Substitutions in a minibinder against a bacterial GYD family protein

The site on this bacterial GYD family protein posed a mixed chemical problem. Its largely helical surface combined alanines and larger hydrophobic residues with glutamines, arginines and an aspartate, so a binder had to cover nonpolar surface while accommodating groups that are costly to remove from water.

Target sequence: MATFIVLIDFTDQGMRGIEDSPQRATAFRQAAGRAGVTVREVYWTLGGHDGVLILEAPDDVSVAAALVALGRLGNVRTHALRAFGPDEVQSILAKVV

Starting design, an 82-residue minibinder: GDDELEELADEVADKYGFSEEDRERLRDALLEAAEYGADDNSAVYLIYSAFFDAMLRAGHDLSEEEVIELGDEVVDRFEELQ

Structure prediction before any mutation:
């Protein structure tokens, strides 16, 4: 399983309908789950971004598909980061030539 | 078929008291989802989104968990009709 951190920025549309944001997050969690993408955490944030998703998925294509489905509704823009845990970092370091 | 999907939308809308606008949104979501195919992530997301929005606007007294379970049932019935 791979971990992704997704930074969320609301579009103008998403902000105008901000009252619906919790329900949209629930819809995304359920839809992504059926495609094998687990939403571990959802946060609405202050500062430079409007929210954060922590996802676990079998591969990057699954995450990309889920984020396209999310983004095409026009309420958010997503900025995905592939995140590596400590064991993964050790594996990466072992491959440095 | 389309007829079965329209009947599903109408059944759900009648049961929970959806406005005519939300009935149409759910109907359109189901028909559009069928064009994507049952295994398409966009198909399932369209259905959940339309159903949860309509439930919220209808003003039900159900818990969030109950609404989620009903949404899962709607998606399951959609998938069975494919």
């Amino acid at each position: 399983m791979a971990t992704f951190i997704v930074l969320i920025d609301f579009t103008d549309q998403g902000m105008r309908g901000i009252e619906d944001s919790p329900q949209r997050a629930t819809a995304f969690r359920q839809a992504a789950g059926r495609a094998g993408v687990t939403v571990r955490e959802v946060y609405w944030t202050l500062g430079g971004h409007d929210g954060v998703l922590i996802l676990e998925a079998p591969d990057d294509v699954s995450v990309a598909a889920a984020l396209v489905a999310l983004g095409r509704l026009g309420n958010v823009r997503t900025h995905a980061l592939r995140a590596f845990g400590p064991d993964e970092v050790q594996s990466i370091l072992a491959k440095v030539v | 078929g389309d007829d079965e999907l329209e009947e599903l939308a109408d059944e759900v809308a009648d049961k929970y008291g959806f406005s005519e606008e939300d009935r149409e949104r759910l109907r359109d979501a189901l028909l559009e989802a069928a064009e994507y195919g049952a295994d398409d992530n966009s198909a399932v997301y369209l259905i959940y989104s339309a159903f949860f929005d309509a439930m919220l606007r209808a003003g039900h007294d159900l818990s969030e968990e109950e609404v989620i379970e009903l949404g899962d049932e709607v998606v399951d019935r959609f998938e069975e009709l494919q």

Nothing was assayed, and all structures and effects on binding were a model's predictions. Each mutant was built on the running best and compared with it, and substitutions were carried forward only where stated.

1. D72L replaced an aspartate in binder helix 4 that hydrogen-bonded to target Q30 and made a salt bridge and a backbone hydrogen bond with target R34. The substitution was predicted to diminish binding. No reliable bound arrangement emerged, possibly because leucine offered neither polar neighbor a side-chain partner.

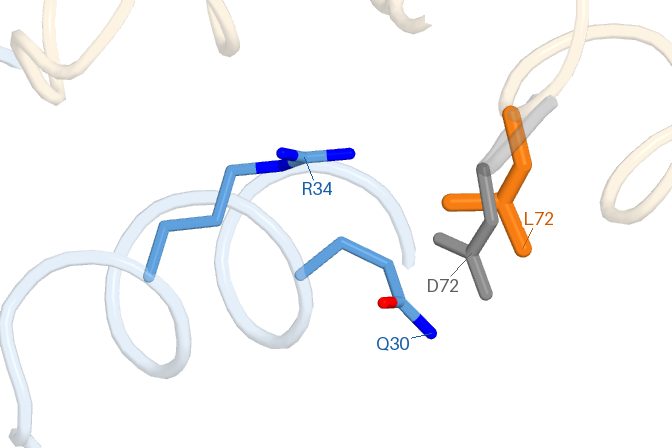
D72L beside target Q30 and R34, with the old side chain gray, the new one orange and target residues blue. In every panel, a dashed line is a polar contact in that particular model; the discussion ignores those that don't recur across predictions.

2. S42R changed a serine in binder helix 3 that hydrogen-bonded to target R72. The calculation disfavored the mutant and could not place it with confidence. A long cationic side chain may have crowded the site and repelled target R72.

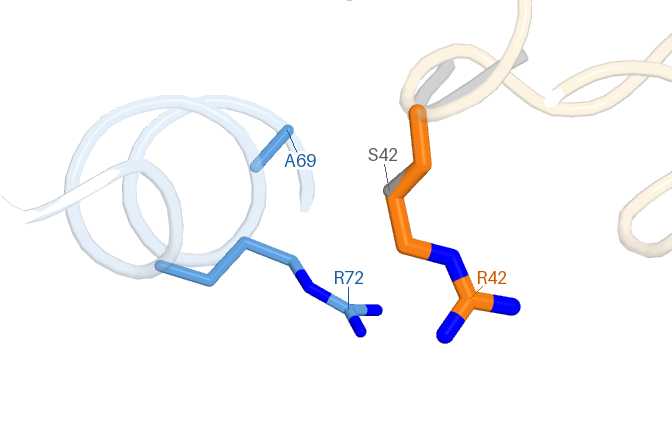
S42R with target A69 and R72.

3. Y45V exchanged a helix 3 tyrosine that lay against target A27, F28, A31, A69, L70 and L73. This was expected to hurt binding. The modelled position was uncertain, but valine was probably too short to fill the hydrophobic space that the ring had occupied.

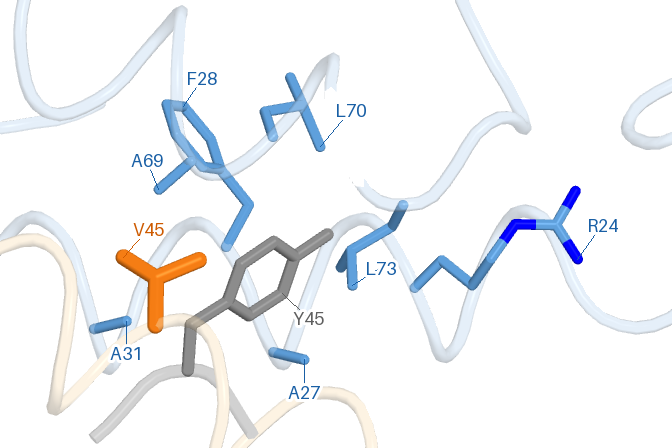
Y45V among target A27, F28, A31, A69, L70 and L73.

4. F52Y added a hydroxyl to a helix 3 ring resting on target T26, A27 and Q30. Predicted binding was essentially unchanged. Tyrosine kept the same contacts, suggesting that the shared ring mattered most, while elsewhere binder D72 lost its salt bridge to target R34.

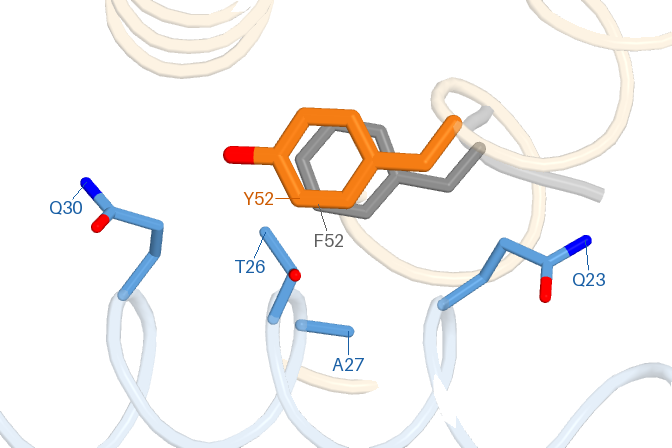
F52Y with target Q23, T26, A27 and Q30.

5. Y48F removed the hydroxyl from a helix 3 tyrosine that covered target A27, Q30, A31 and R34 and hydrogen-bonded to the last. The change was predicted to destabilize the complex, and no dependable structure resulted. A wholly nonpolar side chain may have been poorly suited to this partly polar patch.

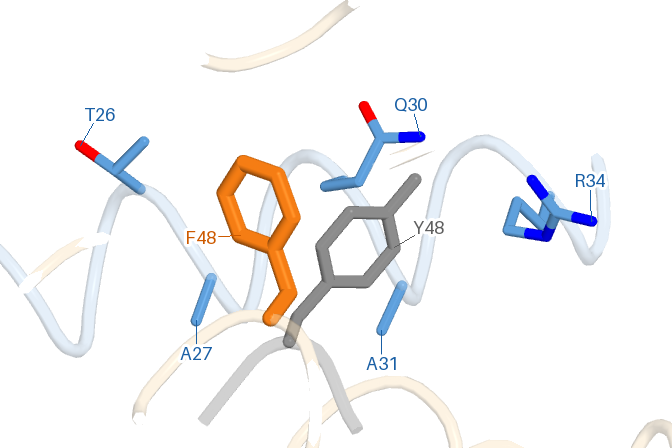
Y48F near target A27, Q30, A31 and R34.

6. D53T replaced a helix 3 aspartate lying close to target D20. The substitution was predicted to boost binding, and the mutant became the running best. Threonine only grazed target D20 and Q23, while binder R57 gained a salt bridge to target D20 and binder D72 lost its hydrogen bond to target Q30. The benefit likely came from relieving repulsion between two carboxylates, together with the new charge pair.

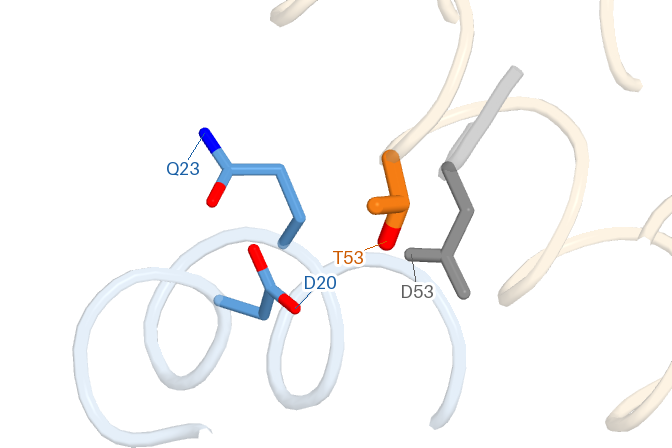
D53T beside target D20 and Q23.

7. S42V altered the binder serine that touched target A69 and R72 and hydrogen-bonded to that arginine. The mutant was disfavored by the calculation. Valine still touched both residues but could not make the hydrogen bond, which plausibly accounted for the cost.

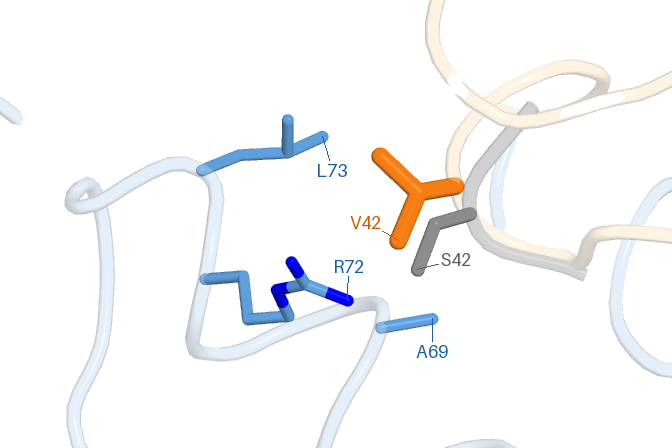
S42V with target A69, R72 and L73.

8. Y48R replaced the binder tyrosine spanning target A27, Q30, A31 and R34. It was predicted to diminish binding sharply. The new contacts could not be reliably assigned, although a positive charge beside target R34 would probably have been repelled.

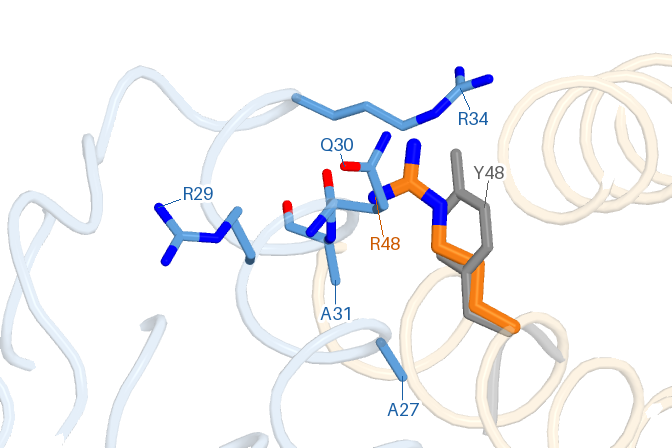
Y48R overlaid on the earlier design's pose, with target A27, R29, Q30, A31 and R34.

9. R57Y exchanged the helix 3 arginine that formed a salt bridge with target D20. The calculation showed no real preference. Tyrosine hydrogen-bonded to the same aspartate, and binder D72 regained its hydrogen bond to target Q30, which together may have offset the lost charge pair.

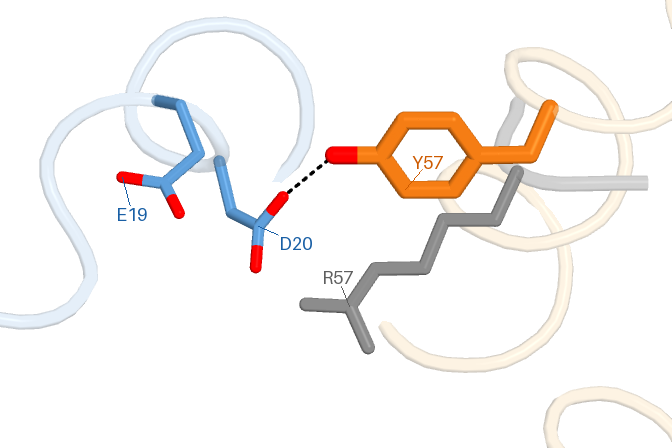
R57Y near target E19 and D20.

10. N41I changed a helix 3 asparagine that contacted target A31 and A69. The substitution was predicted to stabilize the complex greatly and joined D53T in the running best. Isoleucine kept both contacts and also reached target A35, A65 and A66. This cluster of methyl side chains presumably suited a branched hydrocarbon far better than an amide needing hydrogen-bond partners.

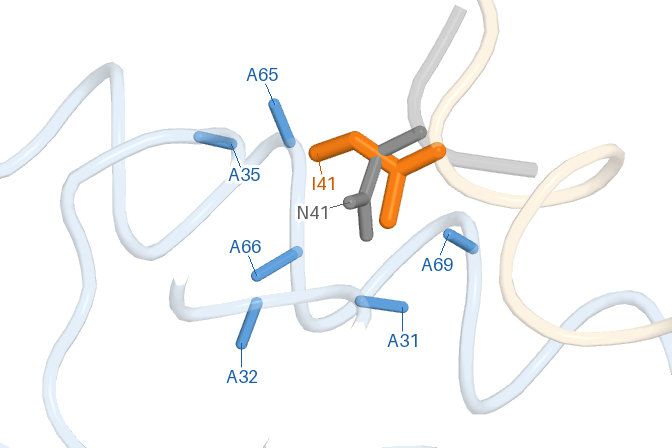
N41I among target A31, A32, A35, A65, A66 and A69.

11. T53Y enlarged the binder threonine that lightly brushed target D20 and Q23. Expected binding stayed about level. Tyrosine lay against target D20 and binder Y45 gained contact with target A31, but binder L56 left target Q23 and binder R57 lost its salt bridge to target D20. The gains and losses may have cancelled.

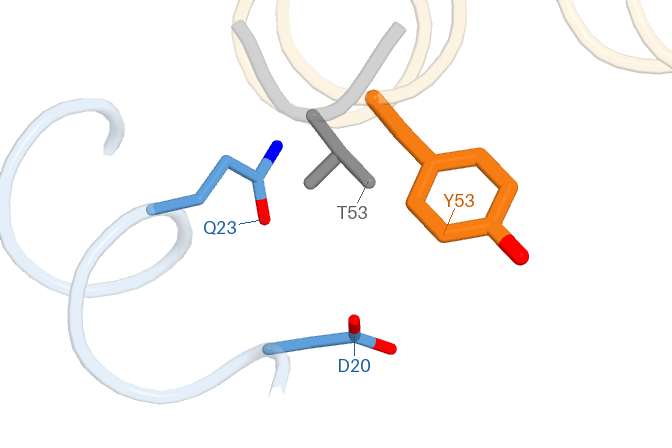
T53Y beside target D20 and Q23.

12. S42E replaced the binder serine that sat against target A69 and hydrogen-bonded to target R72. The change was expected to hurt binding. Glutamate formed a salt bridge with that arginine, and binder I41, Y45 and D72 gained contacts with target A32, A31 and Q30, respectively. However, binder Y36, I41 and L46 parted from target R72, A69 and L73, respectively. The longer side chain apparently disturbed nearby packing more than its charge could repay.

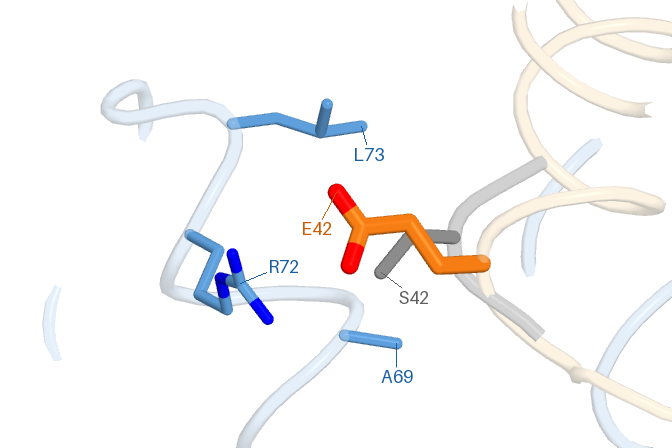
S42E with target A69, R72 and L73.

13. Y48Q exchanged the binder tyrosine that contacted target A27, Q30 and A31 and hydrogen-bonded to target R34. The predicted effect on binding was negligible. Glutamine touched only target A27 and Q30, while binder V44 gained contact with target R34. The tyrosine's hydrogen bond thus seemed dispensable, at least in this background. Neutral polarity may have distinguished glutamine and tyrosine from phenylalanine and arginine, although those two were tried in earlier designs.

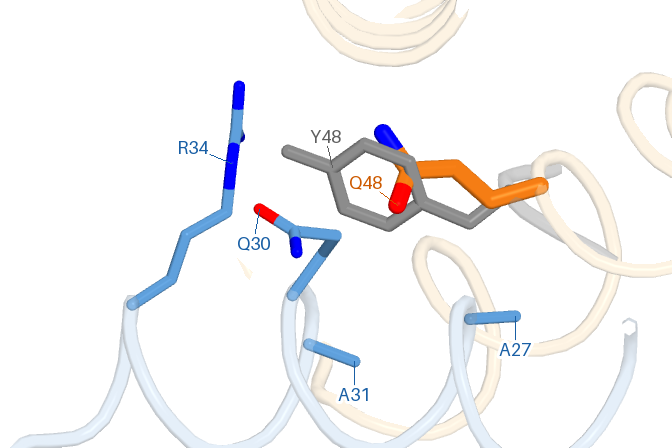
Y48Q near target A27, Q30, A31 and R34.

14. V44H altered a helix 3 valine that touched target A31. The calculation strongly favored this mutant, which became the running best. Histidine retained that contact and extended to target R34, and binder S42 gained a hydrogen bond to the backbone of target A69. A flat, polar ring may have fitted the boundary between alanine and arginine and helped to seat the helix.

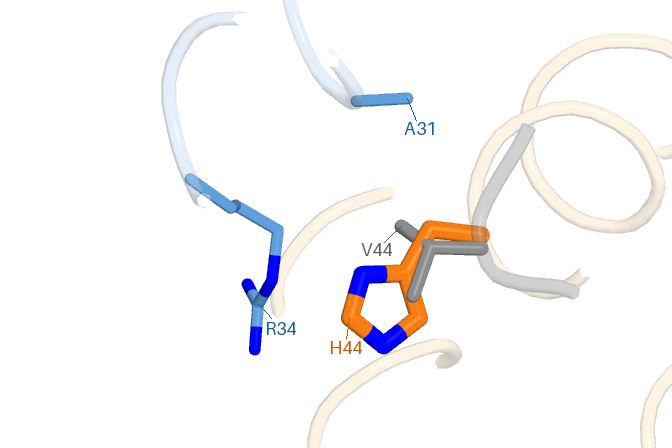
V44H with target A31 and R34.

15. F52R replaced the binder phenylalanine lying across target Q23, T26, A27 and Q30. It was predicted to destabilize the complex. Arginine hydrogen-bonded to both glutamines and still touched target T26 and A27. Binder D72 regained its salt bridge to target R34, while binder I68 gained a backbone hydrogen bond with target Q30 and lost contact with target T26. The added polar bonds probably did not make up for the ring's packing.

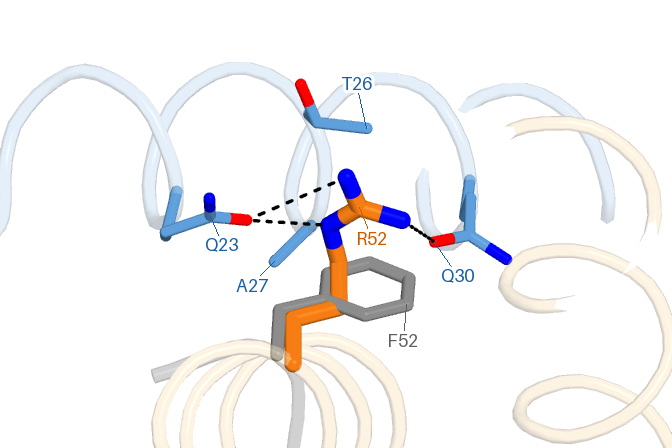
F52R with target Q23, T26, A27 and Q30.

16. T53Y, now in the design carrying H44, again replaced the binder threonine that skimmed target D20 and Q23. Here it was predicted to diminish binding. Tyrosine met target D20, and binder R57 lost its salt bridge to that residue. The same loss had been tolerated in mutant 11, so the contacts did not fully explain the difference.

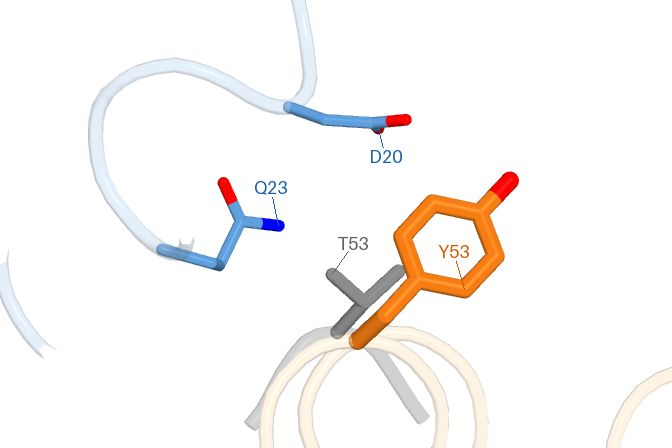
T53Y near target D20 and Q23.

The best design overall was mutant 14, which carried N41I, V44H and D53T and was predicted to bind far better than the starting design, with a confidently modelled interface.

Final sequence: GDDELEELADEVADKYGFSEEDRERLRDALLEAAEYGADDISAHYLIYSAFFTAMLRAGHDLSEEEVIELGDEVVDRFEELQ

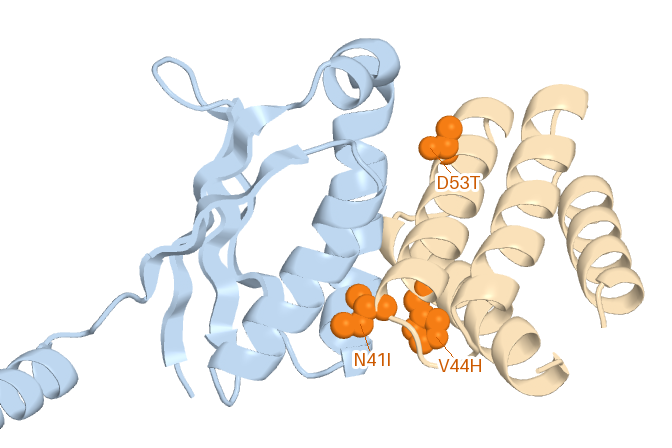
The whole final complex, with the target pale blue, the binder pale orange and the side chains differing from the start as orange spheres.

The predictions favored an interface carried by binder helix 3, with a branched hydrophobe at position 41 on the target's alanine cluster, histidine at 44 reaching target R34, and a large ring at 45 against target F28, L70 and L73. They also favored a small hydrogen-bonding serine at binder position 42, tyrosine or glutamine at 48, an aromatic ring at 52 and a small neutral residue at 53. Complementary charges surrounded this core in the final model: binder R25 and R57 paired with target D20, binder D40 with target R72, and binder D76 and E79 with target R34. Of these binder residues only R57 was varied, and tyrosine served about equally well.

The calculations argued against an acid at binder position 53 near target D20, arginine at 48 or 52, and side chains larger than serine at 42, even one offering a salt bridge. They also disfavored shrinking binder Y45 to valine, or placing nonpolar phenylalanine at 48 or leucine at 72 beside target Q30 and R34.